# Tuning a nanobody against human ELAV-like protein 1

The target is an RNA recognition motif (RRM) domain of human ELAV-like protein 1. The site spans two helices and a neighbouring hairpin.

Target sequence: WCIFIYNLGQDADEGILWQMFGPFGAVTNVKVIRDFNTNKCKGFGFVTMTNYEEAAMAIASLNGYRLGDKILQVSFKTN

Starting nanobody: QVQLVESGGGLVQAGDSLTLSCAASGRTFSDYAMGWFRQHPGKEREFVASISPGLNLTYYADSVKGRFTISRDDVKNMVYLQMNSLKPEDTAVYYCAAGDRRTLRMRASDVAYWGQGTQVTVSS

Computed backbone of the complex, before any changes:
């Protein structure tokens, strides 16, 4: 189950994604999307969890958290 | 009302460790994100670290990451800042802060309650 995170700060790394989602269950992958030239976060990333109910709980708990002047958006990734 | 009282500041040498403590009074301590800010002479308060209630999500300023550790004890209404490998650049007045529960990284403008501050001086 893939989770989308938006409004990450420019200095966000995979470590913050592991910390945020790890308490909810089994996380298999995290990814911060970076600008190729600056290596700064483009403001979004992805987290993969194996259990749907744990992923849903993570989304419900983390969506709307304040990160400085931004409000995090956390949802299931849509394709 | 929440009251915050810092302690544990002092004069130390570069490379030393210190632990700051913040005692919170009030029935709603567990509803707040807690944090530490510091103020260098002639500068504005800057974010150091924060810890969310419940999940205990932590966030650190880059300048202290790997050296400082924030923790909280919601039974004792205490917040701690373990400061290791102190540098002269860490010299500041350190403030305990309380803000909205759903905060991963605080802005000074969003802090609801401040402590009085405790001086940390790191000599070379």
């Amino acid at each position: 189950w893939c989770i989308f995170i938006y409004n990450l700060g420019q200095d966000a790394d995979e470590g913050i994604l592991w910390q945020m989602f790890g308490p909810f269950g089994a996380v298999t992958n995290v990814k911060v999307i970076r600008d190729f030239n600056t290596n700064k976060c483009k403001g979004f990333g992805f987290v993969t969890m194996t259990n749907y109910e744990e992923a849903a709980m993570a989304i419900a708990s983390l969506n709307g958290y304040r990160l400085g002047d931004k409000i995090l958006q956390v949802s299931f990734k849509t394709n | 009302q929440v009251q915050l009282v810092e302690s544990g500041g002092g004069l130390v040498q570069a490379g030393d460790s210190l632990t700051l403590s913040c005692a919170a009074s009030g029935r709603t301590f567990s509803d707040y994100a807690m944090g530490w800010f510091r103020q260098h002479p002639g500068k504005e308060r800057e974010f150091v670290a924060s810890i969310s209630p419940g999940l205990n999500l932590t966030y650190y300023a880059d300048s202290v990451k790997g050296r400082f550790t924030i923790s909280r004890d919601d039974v004792k209404n205490m917040v701690y800042l373990q400061m290791n490998s102190l540098k002269p650049e860490d010299t500041a007045v350190y403030y305990c802060a309380a803000g909205d529960r759903r905060t991963l990284r605080m802005r000074a403008s969003d802090v609801a309650y401040w402590g009085q501050g405790t001086q940390v001086t790191v000599s070379s």

Structures and outcomes alike are computed, not measured, with each effect reflecting how a modelled interface is rated. Numbering runs sequentially along each chain, following no antibody scheme. All mutations are made in the binder, starting from the best design so far, the incumbent.

## Variant 1

Leu57 touches target Gln19 and Met20; Leu104, target Ile16, Met20 and Leu67; Arg107, target Gly68 and Asp69. Is combining Leu57 to Val, Leu104 to Ile and Arg107 to Leu harmful or helpful?

Prediction: Roughly neutral, so the incumbent stays. Ile104 trades target Ile16 for Tyr65. Leu107 removes a like charge near target Arg66, but binder Arg105 loses its backbone hydrogen bond there, perhaps cancelling any benefit.

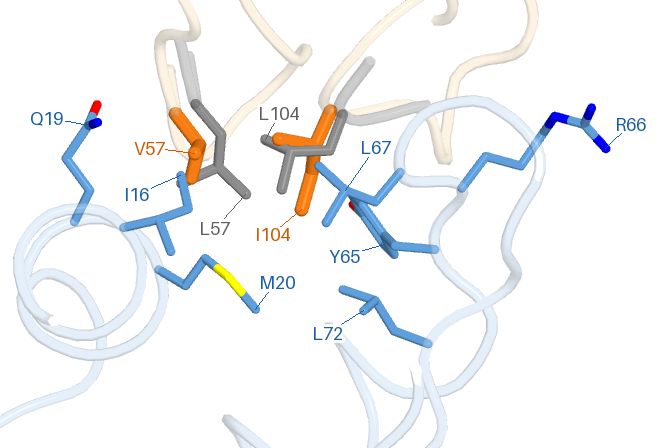
Leu104 to Ile and Leu57 to Val near target Met20, with old side chains gray, new ones orange and target residues blue. The close-ups each come from a single predicted structure, whose polar contacts are dashed; some don't hold up in repeat predictions, and the text doesn't count them.

## Variant 2

Leu57 rests against target Gln19, which Thr58 hydrogen-bonds. Would I regret ordering Leu57 to Val with Thr58 to Phe?

Prediction: Probably; computed binding is far worse, with no reliable placement on the target. Val57 is tolerated in variant 1, and the contacts leave this result unexplained.

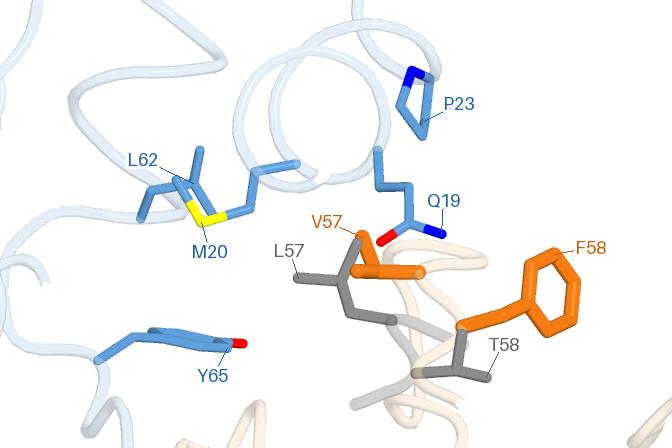
Leu57 to Val and Thr58 to Phe near target Gln19.

## Variant 3

Leu55 touches target Phe24, and Arg107 target Gly68 and Asp69. Is Leu55 to Met with Arg107 to Ser better, worse or equivalent?

Prediction: Equivalent, and not kept. Met55 preserves the hydrophobic contact, while Ser107 hydrogen-bonds target Asp69, suggesting both positions allow some variety.

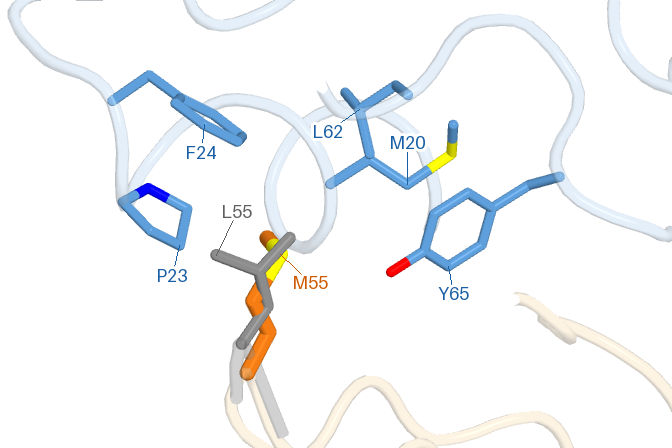
Leu55 to Met near target Phe24.

## Variant 4

Leu57 lies against target Gln19 and Met20, while Arg101 grazes target Tyr65. Would Leu57 to Tyr with Arg101 to Tyr help or hurt?

Prediction: Hurt badly, leaving no trustworthy complex. A ring may be too bulky at 57, though neither mutation is tested alone.

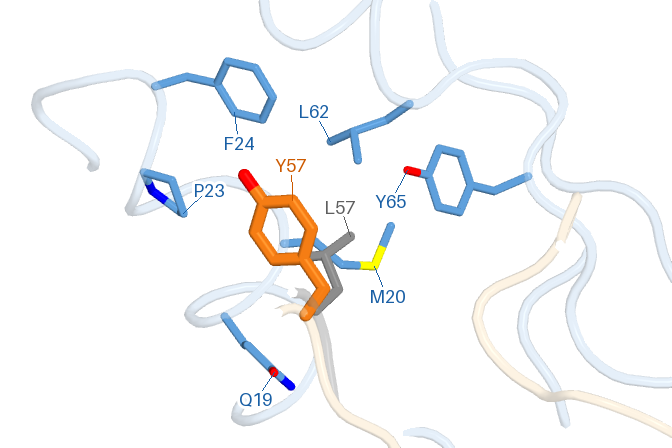
Leu57 to Tyr, overlaid on the earlier pose near target Gln19 and Met20.

## Variant 5

Leu57 contacts target Met20; Arg102 lies on target Tyr65 and hydrogen-bonds the target backbone at Asn63 and Arg66. Would Leu57 to Tyr with Arg102 to Tyr improve our hit?

Prediction: No, a major setback, with the docking uncertain. Tyr57 is again suspect, and Tyr102 may be unable to reproduce arginine's side-chain hydrogen bonding.

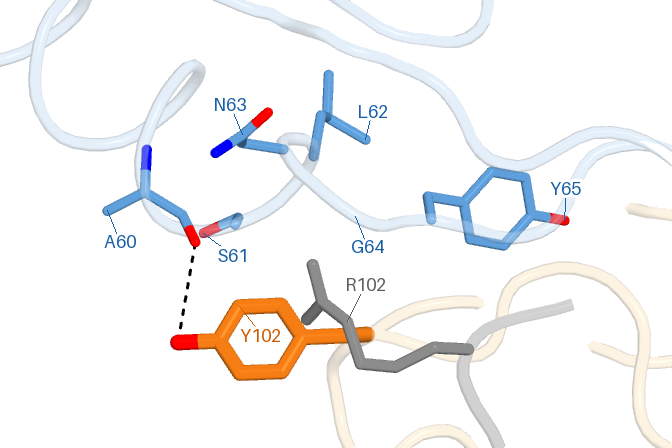
Arg102 to Tyr near target Asn63 and Tyr65.

## Variant 6

Ser52 grazes target Tyr65, while Leu104 and Arg105 touch target Leu67 and bond to the hairpin backbone. Is combining Ser52 to Leu, Leu104 to Val and Arg105 to Ile harmful or helpful?

Prediction: Very harmful; no dependable arrangement emerges. Valine may underfill the hydrophobic patch, or Leu52 may crowd the interface.

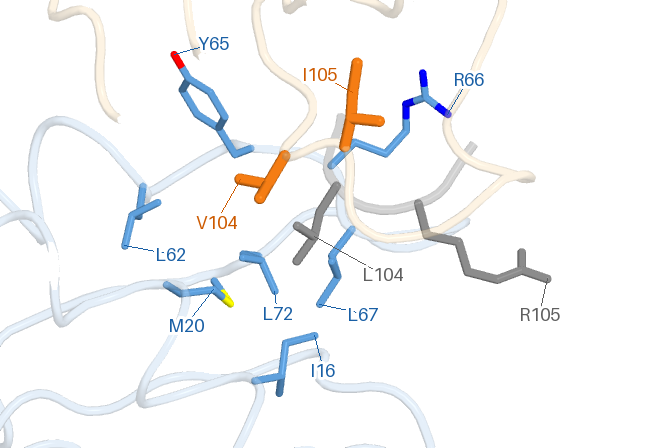
Leu104 to Val and Arg105 to Ile near target Leu67.

## Variant 7

Leu104 sits among target Ile16, Met20 and Leu67, and Asp110 forms a salt bridge with target Arg66. Would I regret ordering Leu104 to Trp with Asp110 to Glu?

Prediction: Probably; expected binding falls sharply, without a credible pose. Glutamate retains the charge, making tryptophan's bulk the likelier cause.

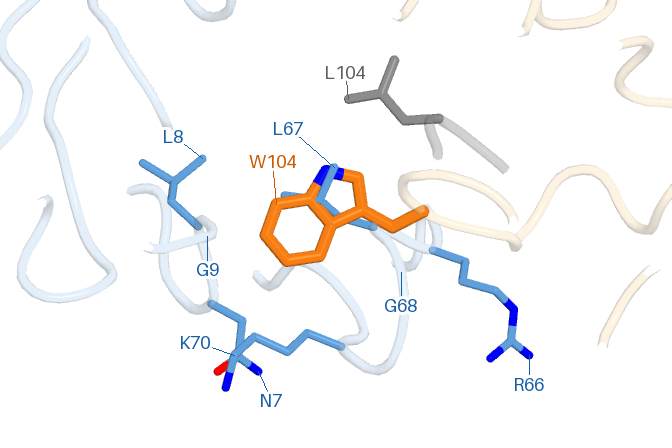
Leu104 to Trp, overlaid on the earlier pose near target Arg66 and Leu67.

## Variant 8

Thr103, Leu104 and Asp110 all contact target Arg66. Is combining Thr103 to Ser, Leu104 to Pro and Asp110 to Ser better, worse or equivalent?

Prediction: Far worse, with no settled placement. Proline lacks an amide hydrogen, so it plausibly disrupts the backbone pairing with target Arg66.

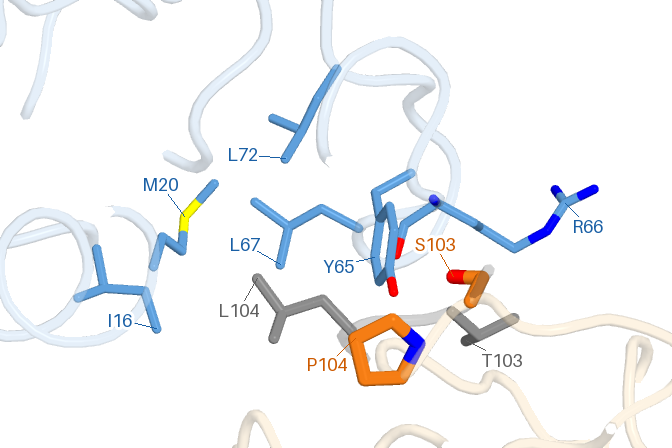
Leu104 to Pro and Thr103 to Ser, overlaid on the earlier pose near target Arg66.

## Variant 9

Arg105 makes backbone hydrogen bonds with target Arg66 and Gly68, and Asp110 pairs with that arginine's charge. Would Arg105 to Ser with Asp110 to Tyr help or hurt?

Prediction: Hurt greatly, and the modelled complex is unreliable. Serine may be too short to cover target Leu67, or tyrosine too large beside target Arg66.

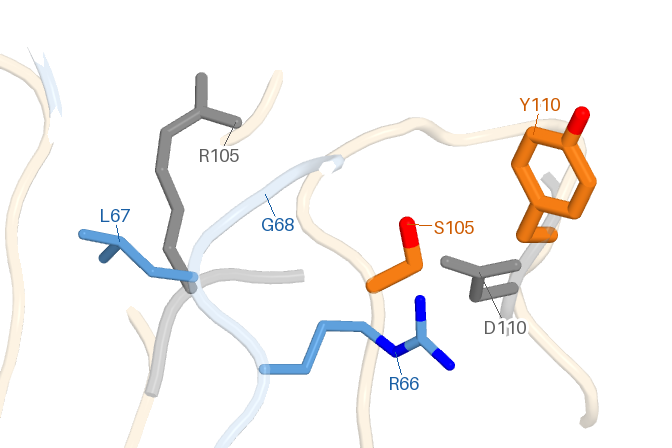
Arg105 to Ser and Asp110 to Tyr, overlaid on the earlier pose near target Arg66 and Leu67.

## Variant 10

Ser52 skims target Tyr65, and Leu104 contacts target Ile16, Met20 and Leu67. Would Ser52 to Arg with Leu104 to Asp improve our hit?

Prediction: No, a severe setback, without convincing docking. Burying aspartate among hydrophobic residues is probably costly, and Arg52 may add crowding.

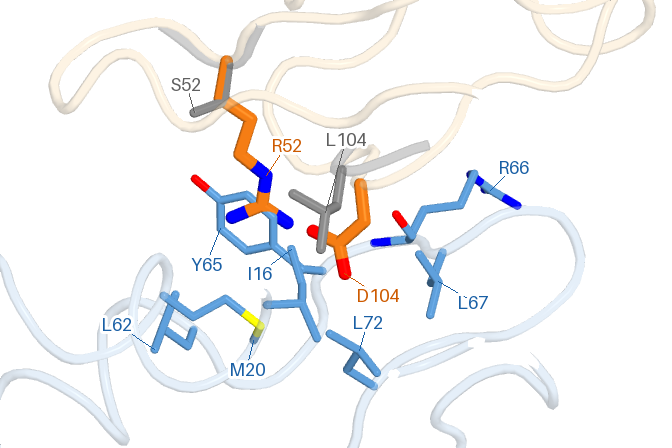
Leu104 to Asp and Ser52 to Arg, overlaid on the earlier pose near target Met20 and Tyr65.

## Variant 11

Arg105 rests on target Leu67; Arg107 touches target Gly68 and Asp69, close to target Arg66. Is Arg105 to Lys with Arg107 to Leu harmful or helpful?

Prediction: Helpful; this becomes the incumbent. Lys105 keeps the backbone bonds and adds packing against target Gly68. Leu107 retains the loop contacts and probably relieves charge repulsion. Either mutation, or both, could be responsible.

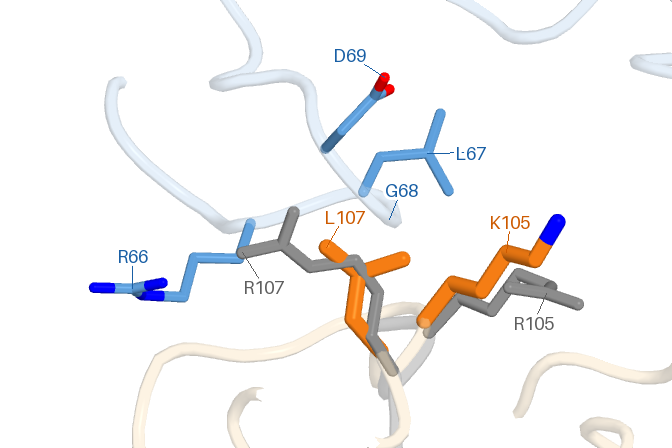
Arg105 to Lys and Arg107 to Leu near target Arg66 through Asp69.

## Variant 12

Leu57 now touches target Gln19 and Tyr65, and Asp110 still pairs with target Arg66. Would I regret ordering Leu57 to Gly with Asp110 to Ser?

Prediction: Probably; modelled binding weakens. Gly57 makes no lasting contact, and salt bridges to target Arg66 and Asp13 disappear. The missing leucine packing may matter most.

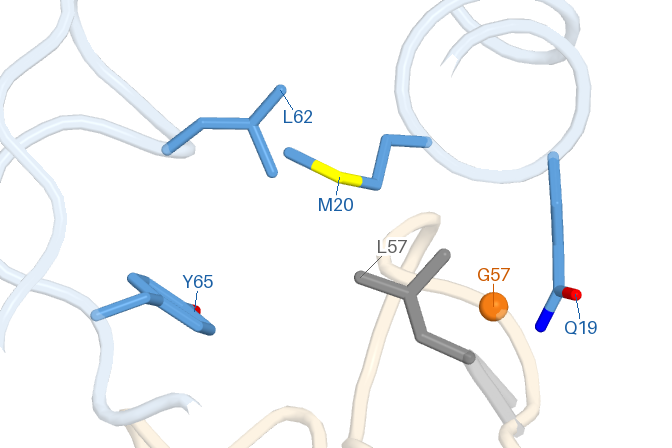
Leu57 to Gly near target Gln19 and Tyr65.

## Variant 13

Asn56 brushes target Gln19, and Leu107 lies on target Gly68 and Asp69. Is Asn56 to Arg with Leu107 to Gln better, worse or equivalent?

Prediction: Equivalent, so the incumbent stays. Arg56 remains peripheral. Gln107 keeps the packing and hydrogen-bonds the backbone of target Asp69, perhaps merely replacing bonds to water.

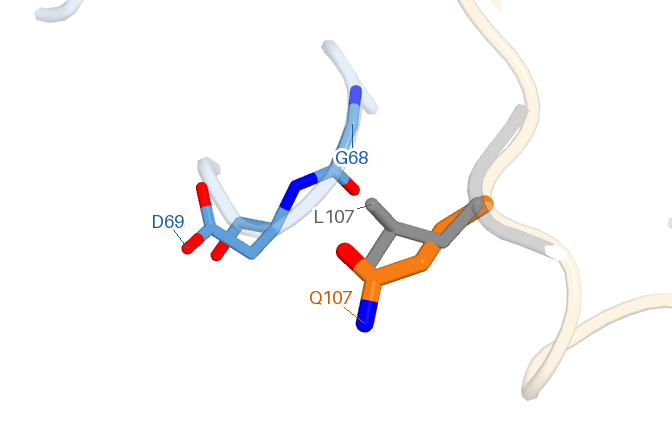
Leu107 to Gln near target Gly68 and Asp69.

## Variant 14

Thr58 hydrogen-bonds target Gln19, and Leu104 now touches target Ile16 and Leu67. Would Thr58 to Phe with Leu104 to Met help or hurt?

Prediction: Help, and both mutations carry forward. Phe58 keeps the backbone bond to target Gln19 and replaces the side-chain bond with packing, while Met104 also reaches target Met20. Fuller packing probably explains the gain. Given variant 2, the effect of Phe58 seems to depend on its surroundings.

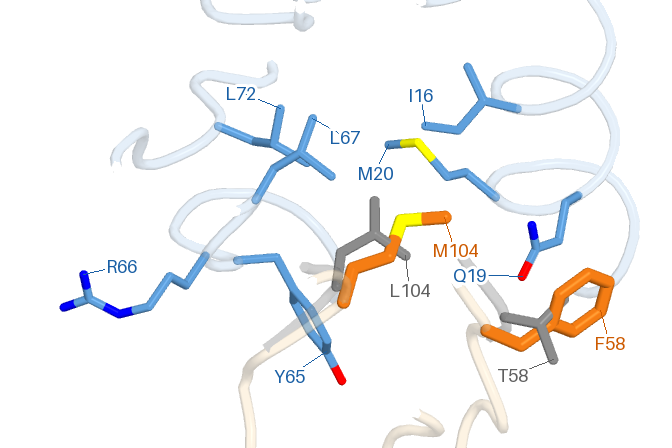
Leu104 to Met and Thr58 to Phe near target Gln19 and Met20.

## Variant 15

Leu57 touches target Gln19, Met20 and Tyr65; Phe58, target Gln19; Leu107, target Gly68 and Asp69. Would Leu57 to Ile, Phe58 to Asn and Leu107 to His improve our hit?

Prediction: No, a large setback. Ile57 retains only target Gln19, Asn58 only its backbone bond, and His107 only target Gly68. These losses apparently outweigh new contacts from Met104 to target Tyr65 and Leu72.

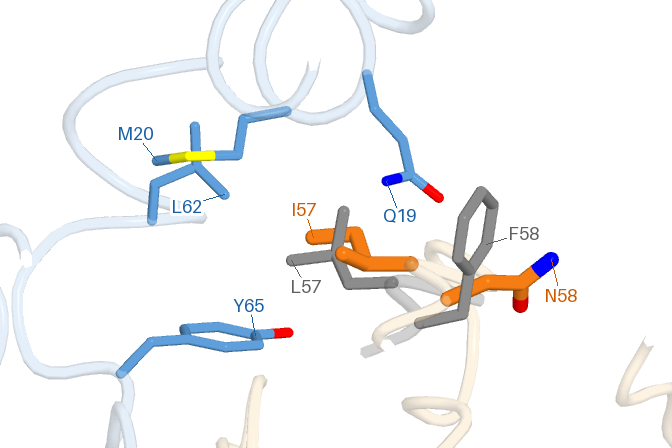
Leu57 to Ile and Phe58 to Asn near target Gln19 and Met20.

## Variant 16

Met104 touches target Ile16, Met20 and Leu67, Asp110 pairs with target Arg66, and Ala112 has no consistent partner. Is combining Met104 to Ile, Asp110 to Ser and Ala112 to Asp harmful or helpful?

Prediction: Helpful, giving a new incumbent. Ile104 exchanges target Ile16 for Tyr65. However, target Arg66 loses the salt bridge and its backbone bond to binder Lys105, and Asp112 makes no stable contact, so the contacts do not readily explain the gain.

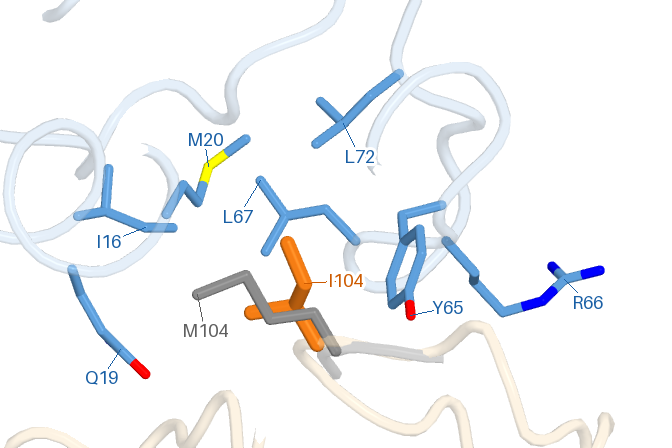
Met104 to Ile near target Met20, Tyr65 and Leu67.

## Variant 17

Ser52 grazes target Tyr65, and Thr103 leans on target Arg66. Would I regret ordering Ser52 to Lys with Thr103 to Gln?

Prediction: Probably; computed binding is much worse and the pose unresolved. Every variant enlarging Ser52 fares poorly, suggesting limited room, although none isolates it.

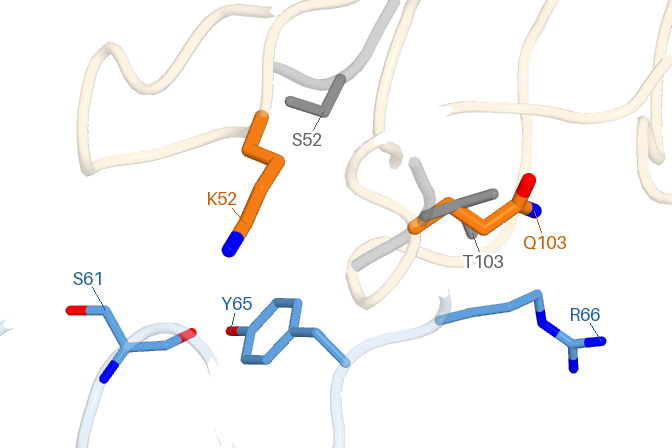
Thr103 to Gln and Ser52 to Lys near target Tyr65 and Arg66.

## Variant 18

Leu55 touches target Phe24, while Ala108 has no regular contact. Is Leu55 to Asp with Ala108 to Glu better, worse or equivalent?

Prediction: Worse. Neither new residue holds a contact, and binder Arg102 loses its hydrogen bond to target Ser61. Aspartate is probably a poor partner for the hydrophobic ring.

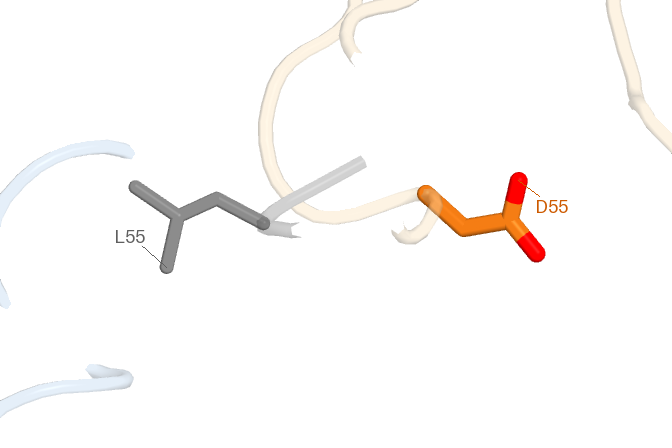
Leu55 to Asp, with the old binder overlaid on the new pose and no target residue near enough to draw.

## Variant 19

Leu55 touches target Phe24; Tyr59, target Ile16 and Leu67; Arg102, target Tyr65 and the nearby backbone. Would Leu55 to Ala, Tyr59 to Trp and Arg102 to Leu help or hurt?

Prediction: Hurt severely, with no believable complex. Reduced packing at 55, added bulk at 59 and lost hydrogen bonding at 102 could each contribute.

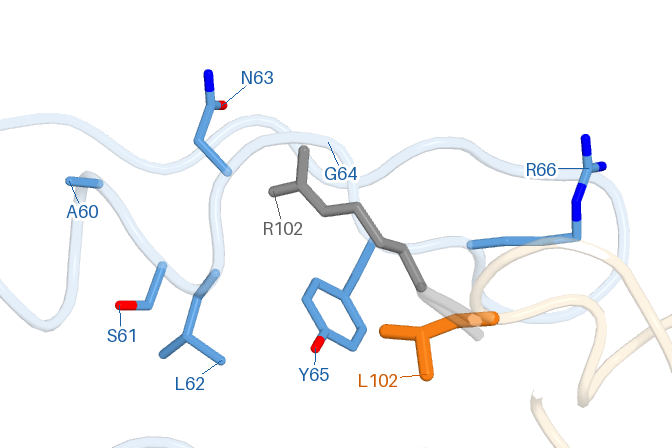
Arg102 to Leu, overlaid on the earlier pose near target Ser61, Asn63 and Tyr65.

## What this target wants

The best design is variant 16, predicted to be far better than the start, with moderate confidence in its interface. It carries Thr58 to Phe, Leu104 to Ile, Arg105 to Lys, Arg107 to Leu, Asp110 to Ser and Ala112 to Asp.

Final sequence: QVQLVESGGGLVQAGDSLTLSCAASGRTFSDYAMGWFRQHPGKEREFVASISPGLNLFYYADSVKGRFTISRDDVKNMVYLQMNSLKPEDTAVYYCAAGDRRTIKMLASSVDYWGQGTQVTVSS

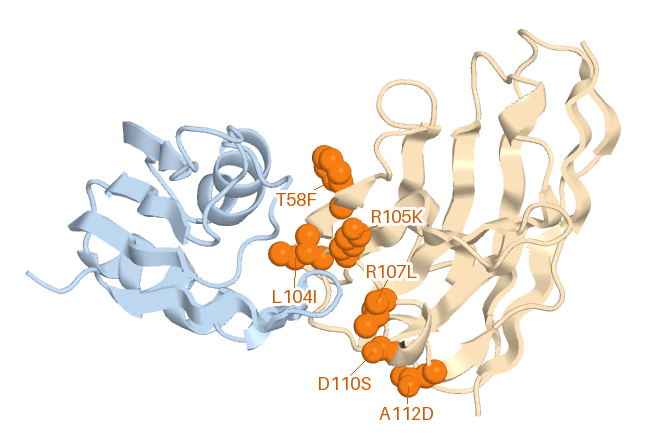
The final complex, with the target pale blue, the binder pale orange and side chains that differ from the start as orange spheres.

The predictions favor a CDR3 loop that pairs its backbone with target Arg66 and Gly68. It presents a medium-sized hydrophobic residue at 104 (Ile, Met or Leu) to the patch around target Met20 and Leu67. Alongside, they favor Arg102 for hydrogen bonding, a long side chain such as Lys105, and an uncharged residue such as Leu or Gln at 107. The salt bridge from 110 appears dispensable.

In CDR2, they favor Leu or Met at 55 against target Phe24, Leu57 and Phe58 around target Gln19, and Tyr59 against target Ile16 and Leu67.

They disfavor enlarging 52, Asp at 55, Gly or Tyr at 57, replacing Arg102, and Trp, Pro or Asp at 104. Because every variant combines mutations, these preferences for single positions remain inferences.